The target is the KH-like domain of the GTPase Der from Pseudomonas aeruginosa.

Target sequence: TRWPTSRLTSILEDAVQVHQPPMVNGRRIKLRYAHLGGANPPLIVIHGNQVDAVPKAYTRYLEKTYRRVLKLVGTPIRIEYKGGE

Starting binder: SEKRADAILDAFPKVIKSRNPAKIEGLINILIKQIKEEKDKGDRKQLKELLKIMRMVLREVKEAIAAANQ

The two are predicted to dock like this:
């Protein structure tokens, strides 16, 4: 099943609003948009800044959120990040 | 580090959510121009990645509109 970039980005924005990522180096980690990057399992690619500093616990929070909203029962998902400083 | 690149990157989610082809095309045109002018290699790379994604989003929206008209 293919999810449009607008929906994956909306889910990301809502998730960030509920639970913001931490500040690192005096700046908040920015997660700007998300799109589908692959299948079997679904790969969600998230673009932003300071993405190397995203804690693993925060990534698990995002994984849980996407699974819940996209109704993925028993389906693993993967998250990858792309971005600058 | 460049404020213009960051402003464009920050505006992108709002344009995606609009699902408006004209707004998406407008941002694509702005991106193409900014990529030519951007001197910071890292910022230029981020803008080029965004351009690829914006073109994909434009296709997604056009396909959705075409499907709705069937």
């Amino acid at each position: 099943t293919r999810w449009p970039t607008s929906r994956l980005t909306s889910i990301l924005e809502d998730a960030v609003q509920v639970h913001q990522p931490p500040m690192v180096n005096g700046r908040r980690i920015k997660l700007r948009y998300a799109h589908l990057g692959g299948a079997n399992p679904p790969l969600i690619v998230i673009h932003g800044n300071q993405v190397d500093a995203v804690p693993k616990a925060y990534t698990r929070y995002l994984e849980k959120t996407y699974r819940r909203v996209l109704k993925l029962v028993g389906t693993p998902i993967r998250i990858e990040y792309k971005g600058g400083e | 580090s460049e404020k213009r690149a960051d402003a464009i990157l920050d505006a992108f989610p709002k344009v995606i959510k609009s699902r408006n082809p004209a707004k998406i095309e407008g941002l694509i045109n702005i991106l193409i121009k900014q990529i030519k002018e951007e001197k910071d290699k890292g910022d230029r790379k981020q803008l080029k990645e965004l351009l690829k994604i914006m073109r994909m989003v434009l296709r997604e929206v056009k396909e959705a509109i075409a499907a709705a008209n069937q």

All structures and effects of edits described here are computational predictions, not measurements.

## Mutant 1

The binder's loop residue Arg19 hydrogen-bonds to target Ser6. What does R19E do?

Prediction: It outperforms the starting design in silico and becomes the parent for subsequent edits. Glu19 keeps the Ser6 bond, so the contacts alone do not explain the gain.

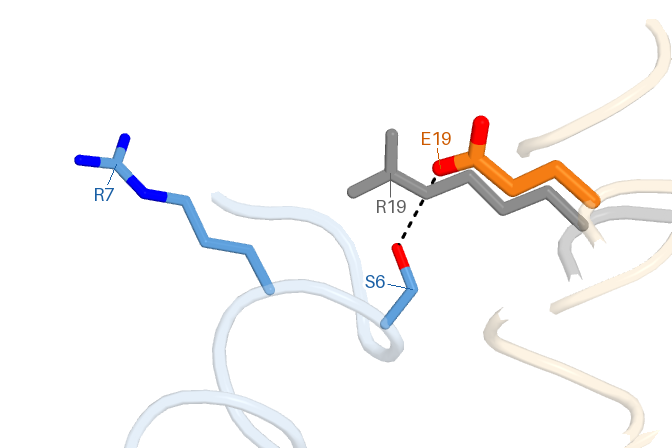
R19E beside target Ser6 and Arg7, with the old side chain gray, the new one orange and target residues blue. These views use one predicted model apiece and draw its polar contacts as dashes; the description keeps to bonds found in a majority of the models.

## Mutant 2

Binder Asp6 forms a salt bridge with target Arg32, Phe12 rests on target Tyr33, and Glu60 touches target Pro4 while hydrogen-bonding to Thr5. What follows from combining D6E, F12Y and E60F?

Prediction: Binding is predicted to weaken greatly, and the parent stays. No reliable bound arrangement emerges, and no single edit can be blamed.

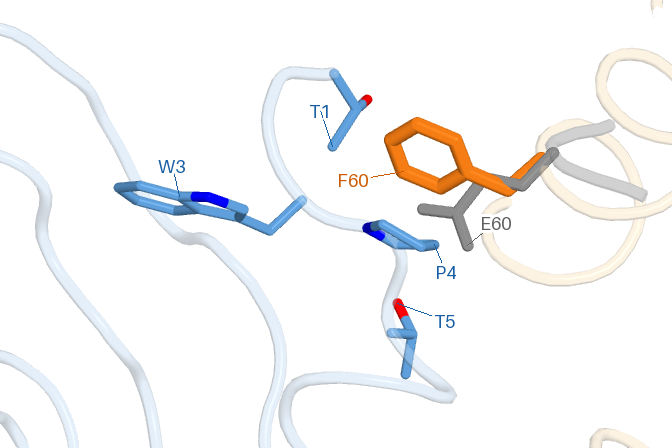
E60F overlaid on the parent's pose, near target Thr1, Trp3, Pro4 and Thr5.

## Mutant 3

Binder Glu60 hydrogen-bonds to both the backbone and side chain of target Thr5. How does E60W fare alone?

Prediction: It severely underperforms in silico and is dropped. The binder cannot be placed with confidence, perhaps because a large nonpolar side chain fits poorly here.

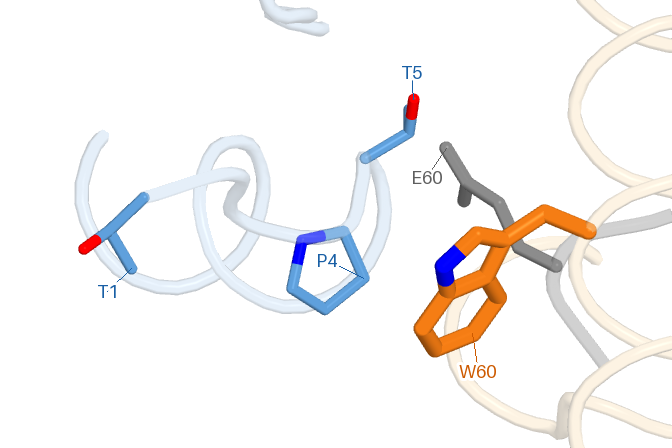
E60W with target Thr1, Pro4 and Thr5.

## Mutant 4

Leu9, in binder helix 1, lies against target Arg32. What happens with L9Y?

Prediction: The edit is predicted to weaken binding, so leucine stays. Tyr9 still meets Arg32, but its rigid ring may fit less comfortably.

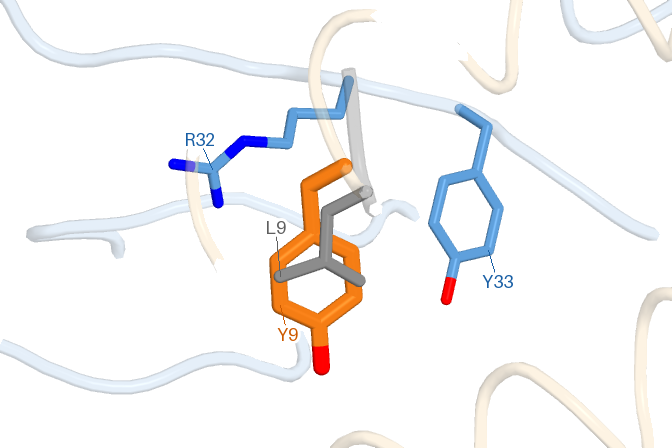
L9Y beside target Arg32 and Tyr33.

## Mutant 5

Asp6, in binder helix 1, pairs with the positive charge of target Arg32. What is the effect of D6Q?

Prediction: This mutant outperforms the parent by a wide margin in silico and replaces it. Gln6 hydrogen-bonds to target Arg32 and Asn49, and binder Gln46 gains a bond to the backbone of target Gly48. The longer amide, both donor and acceptor, probably supports a wider polar network.

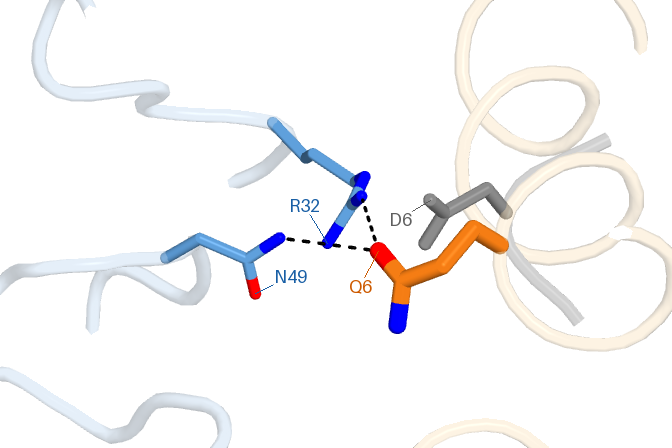
D6Q with target Arg32 and Asn49.

## Mutant 6

Binder Leu9 leans on target Arg32. What does L9W do?

Prediction: Modelled binding weakens sharply, and the edit is discarded. No dependable pose is found. Together with tyrosine, this suggests limited room for aromatic rings.

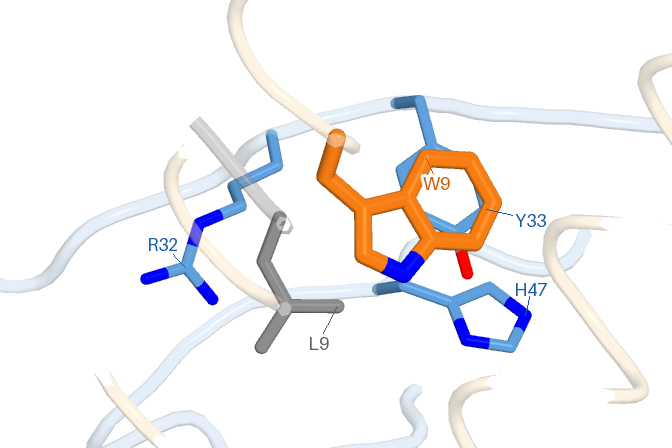
L9W overlaid on the parent's pose, near target Arg32, Tyr33 and His47.

## Mutant 7

Binder Pro13 grazes target Thr9, Glu13 and Arg32; Ile16 sits against target Thr5, Ser6 and Thr9; and Glu19 bonds to target Ser6. How do P13K, I16T and E19D fare together?

Prediction: They underperform heavily in silico and are not kept. The binding geometry becomes uncertain. Losing isoleucine's nonpolar surface could contribute, but the edits cannot be separated.

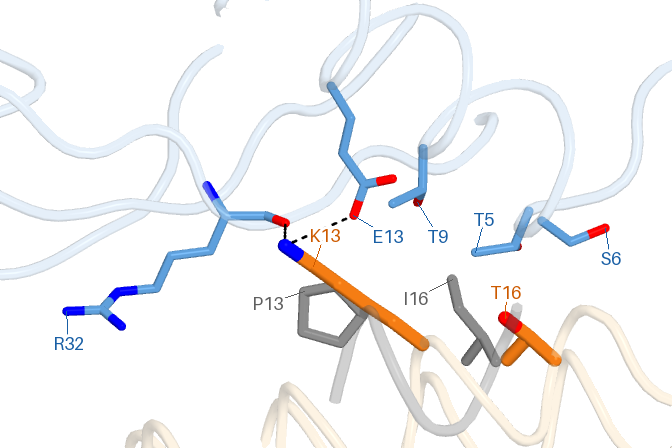
I16T and P13K with target Thr5, Ser6, Thr9, Glu13 and Arg32.

## Mutant 8

Lys17, in binder helix 1, lies along target Glu13 and forms a salt bridge with it. What comes of K17R?

Prediction: Computed binding is essentially unchanged, and lysine stays. Arg17 makes the same contacts, suggesting that either positive side chain serves.

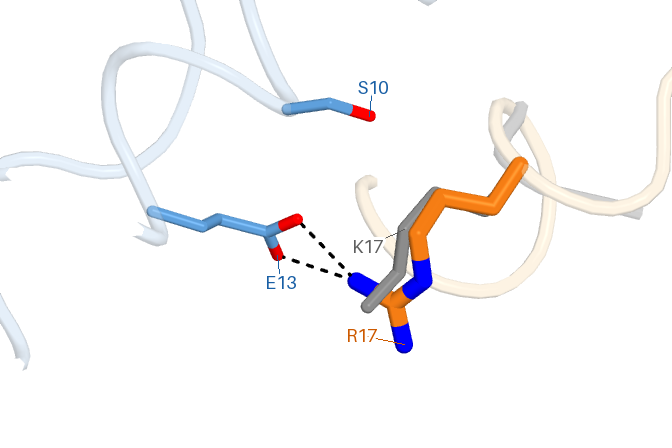
K17R near target Ser10 and Glu13.

## Mutant 9

Glu49, in binder helix 3, forms a salt bridge with target Lys82. How does E49D compare?

Prediction: It is predicted to strengthen binding and is carried forward. Asp49 trades the bridge for contact with target His47. Binder Ile16 replaces Phe12 against target Tyr33, Lys17 shifts its packing from target Glu13 to Ser6, and Glu19 loses its Ser6 bond. The shorter side chain may let the binder settle differently.

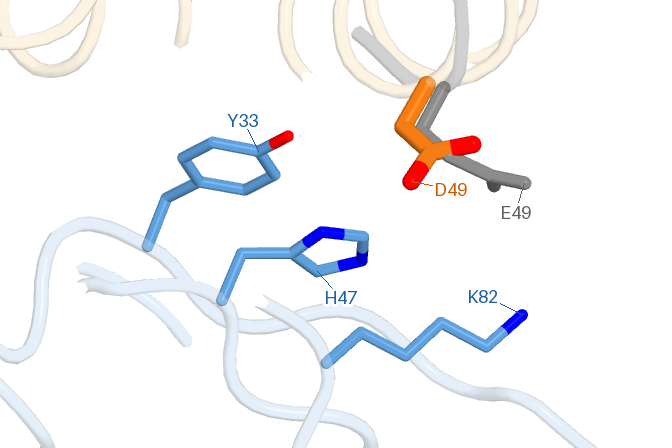
E49D with target Tyr33, His47 and Lys82.

## Mutant 10

Glu2, early in binder helix 1, has no lasting target contact. What does E2S do?

Prediction: The mutant roughly matches the parent in silico and is not adopted. The serine also stays clear of the target, which probably explains the result.

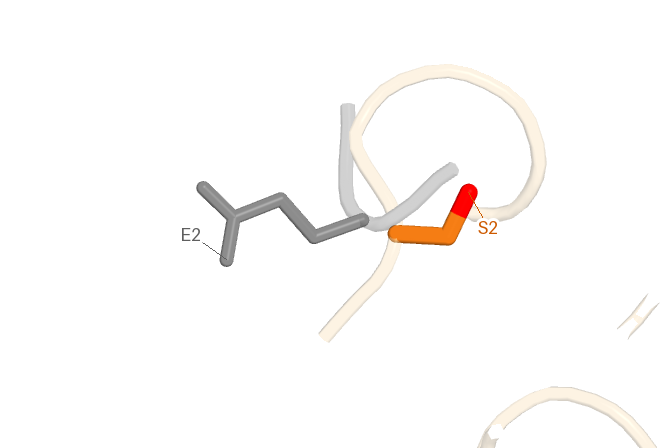
E2S, with no target residue near enough to draw.

## Mutant 11

Met56, in binder helix 3, rests on target His35. What follows from M56S?

Prediction: Binding is expected to weaken, so methionine stays. Ser56 makes no stable contact and, among other shifts, binder Glu60 leaves target Pro4. Serine is probably too short to reach His35.

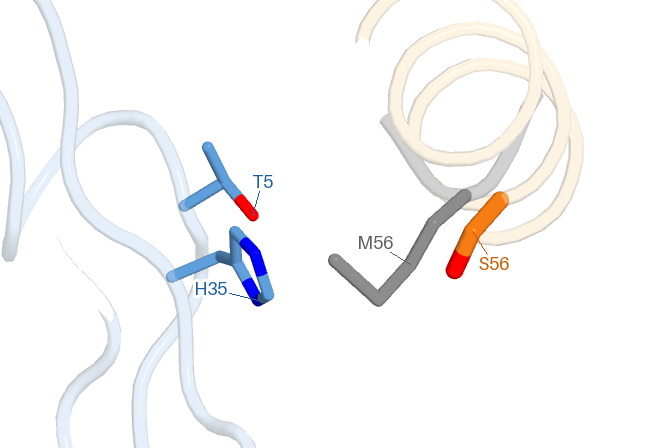
M56S near target Thr5 and His35.

## Mutant 12

Binder Glu60 touches target Pro4 and hydrogen-bonds to Thr5. What happens with E60L?

Prediction: It greatly underperforms in silico and is set aside. No trustworthy complex emerges. Like tryptophan, leucine may project too much nonpolar bulk toward the Thr5 backbone.

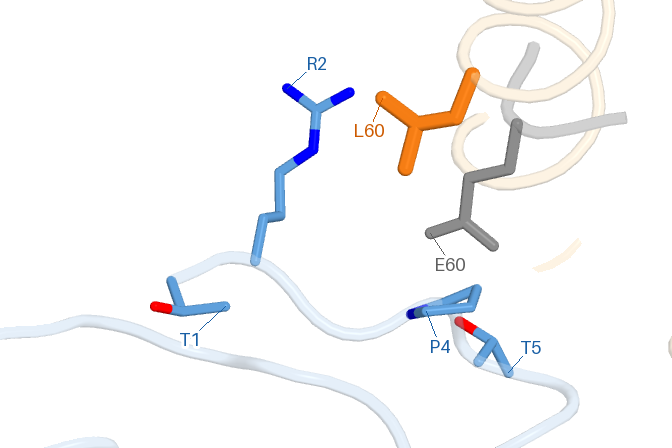
E60L with target Thr1, Arg2, Pro4 and Thr5.

## Mutant 13

Pro13, in binder helix 1, now sits against target Arg32. How does P13Q fare?

Prediction: The edit is predicted to weaken binding greatly, and proline remains. Gln13 hydrogen-bonds to the Arg32 backbone, while binder Phe12 displaces Ile16 at target Tyr33 and contacts around target Ser6 rearrange. Proline's compact ring, or its effect on helix shape, may matter more than the added bond.

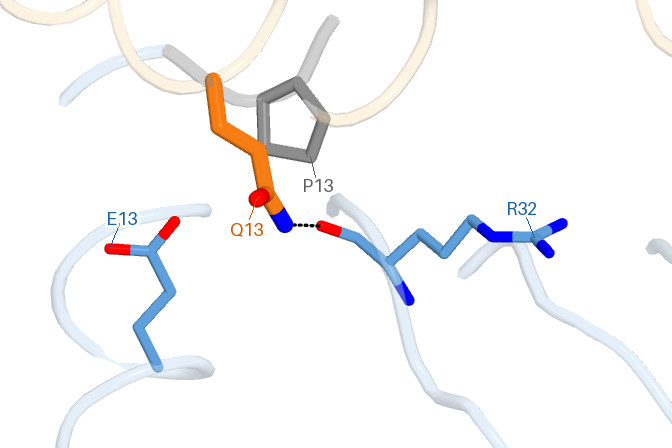
P13Q beside target Glu13 and Arg32.

## Mutant 14

Binder Gln6 hydrogen-bonds to target Arg32 and Asn49. What is the effect of Q6M?

Prediction: Computed binding weakens steeply, so glutamine is kept. Met6 only brushes those residues, and binder Glu60 loses its bond to the side chain of target Thr5. Since methionine has similar reach, the amide is probably what counts.

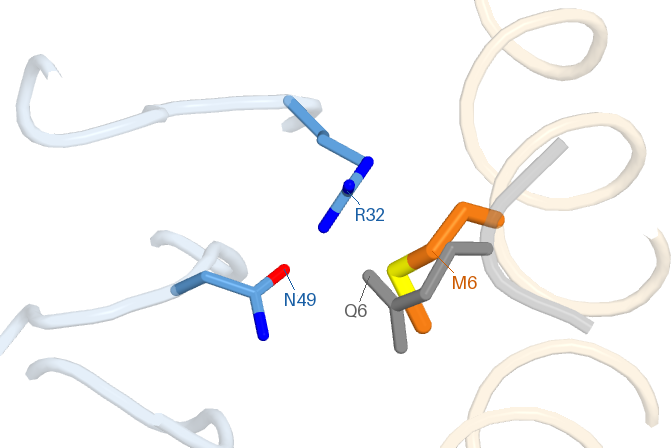
Q6M with target Arg32 and Asn49.

## Mutant 15

Binder Phe12 and Glu37, in helices 1 and 2, have no persistent target contact in this parent, while Ile53 in helix 3 meets target Tyr33 and His35. What do F12A, E37K and I53V do together?

Prediction: The combination outperforms the parent in silico and takes its place. Val53 keeps the same partners, and Ala12 and Lys37 have no steady ones. Binder Ile16 adds target Ser6, which Lys17 leaves to lie against target Ser10 and Glu13. Smaller side chains may allow closer seating, though no edit can be credited alone.

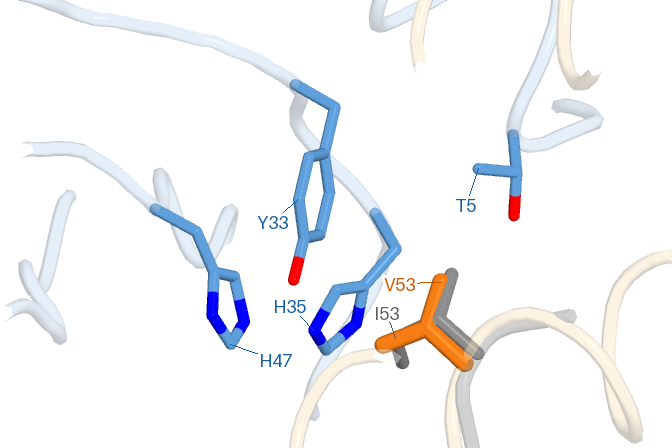
I53V with target Thr5, Tyr33, His35 and His47.

## Mutant 16

Binder Glu60 still engages target Pro4 and Thr5. How does E60V compare?

Prediction: Modelled binding is about level, and glutamate stays. Val60 has no steady target contact, so the hydrogen bonds appear dispensable in this parent. Compact valine may avoid the crowding suspected for larger replacements, although those were tried in earlier parents.

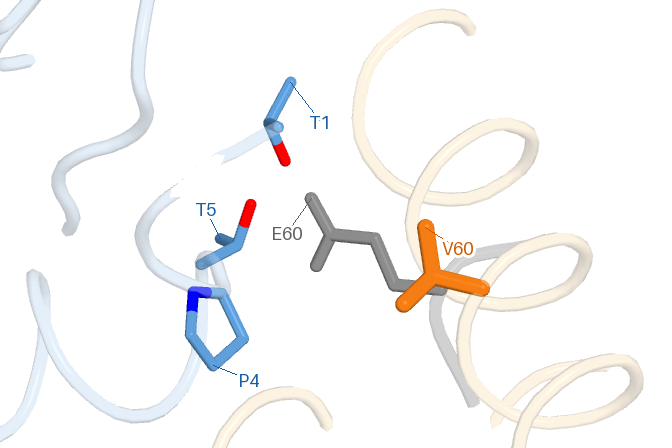
E60V near target Thr1, Pro4 and Thr5.

## Mutant 17

Binder Asp10 forms salt bridges with target Lys30 and Arg32, Asp49 touches target His47, and Leu50 lies on target Tyr33. What comes of D10Q, D49W and L50Q?

Prediction: Together they are predicted to weaken binding, and the parent stands. Gln10 only skims Lys30 and Arg32, Trp49 covers target His47, Lys82 and Gly83, and Gln50 stays on Tyr33. Binder Gln6 loses its Arg32 bond, while Gln46 switches from target Gly48 and Asn49 to Arg32. The disrupted polar network may outweigh the added packing, but no edit is isolated.

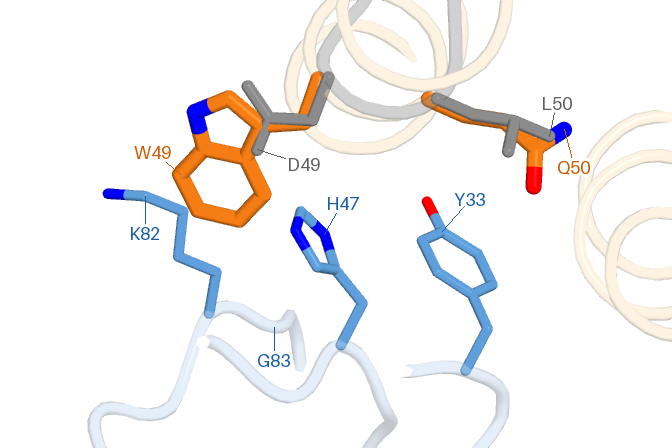
D49W and L50Q with target Tyr33, His47, Lys82 and Gly83.

## What the target favors

The best design is mutant 15, which carries D6Q, F12A, R19E, E37K, E49D and I53V and far outperforms the start in silico.

Final binder: SEKRAQAILDAAPKVIKSENPAKIEGLINILIKQIKKEKDKGDRKQLKDLLKVMRMVLREVKEAIAAANQ

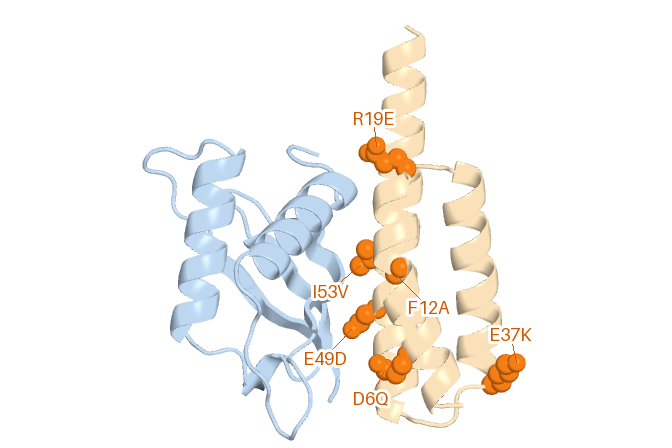
The final complex, with the target pale blue, the binder pale orange and side chains that differ from the start as orange spheres.

The predictions favor a polar network around target Arg32: an amide at binder position 6 that also reaches target Asn49, Asp10 pairing with target Lys30 and Arg32, and Gln46 bonding to target Gly48 and Asn49. Binder Leu9 and Pro13 flank Arg32 with nonpolar surface.

Over target Thr5, Tyr33 and His35, the favored design places aliphatic side chains: Ile16, Leu50, Val53, Met56 and Val57. It also has a short aspartate at 49 against target His47, a positive residue at 17 for target Glu13, and glutamate at 19 by target Ser6. Binder Glu60 suits target Thr5, though valine is tolerated.

The predictions disfavor aromatic rings at binder position 9, methionine at 6, glutamine at 13, serine at 56, and leucine or tryptophan at 60.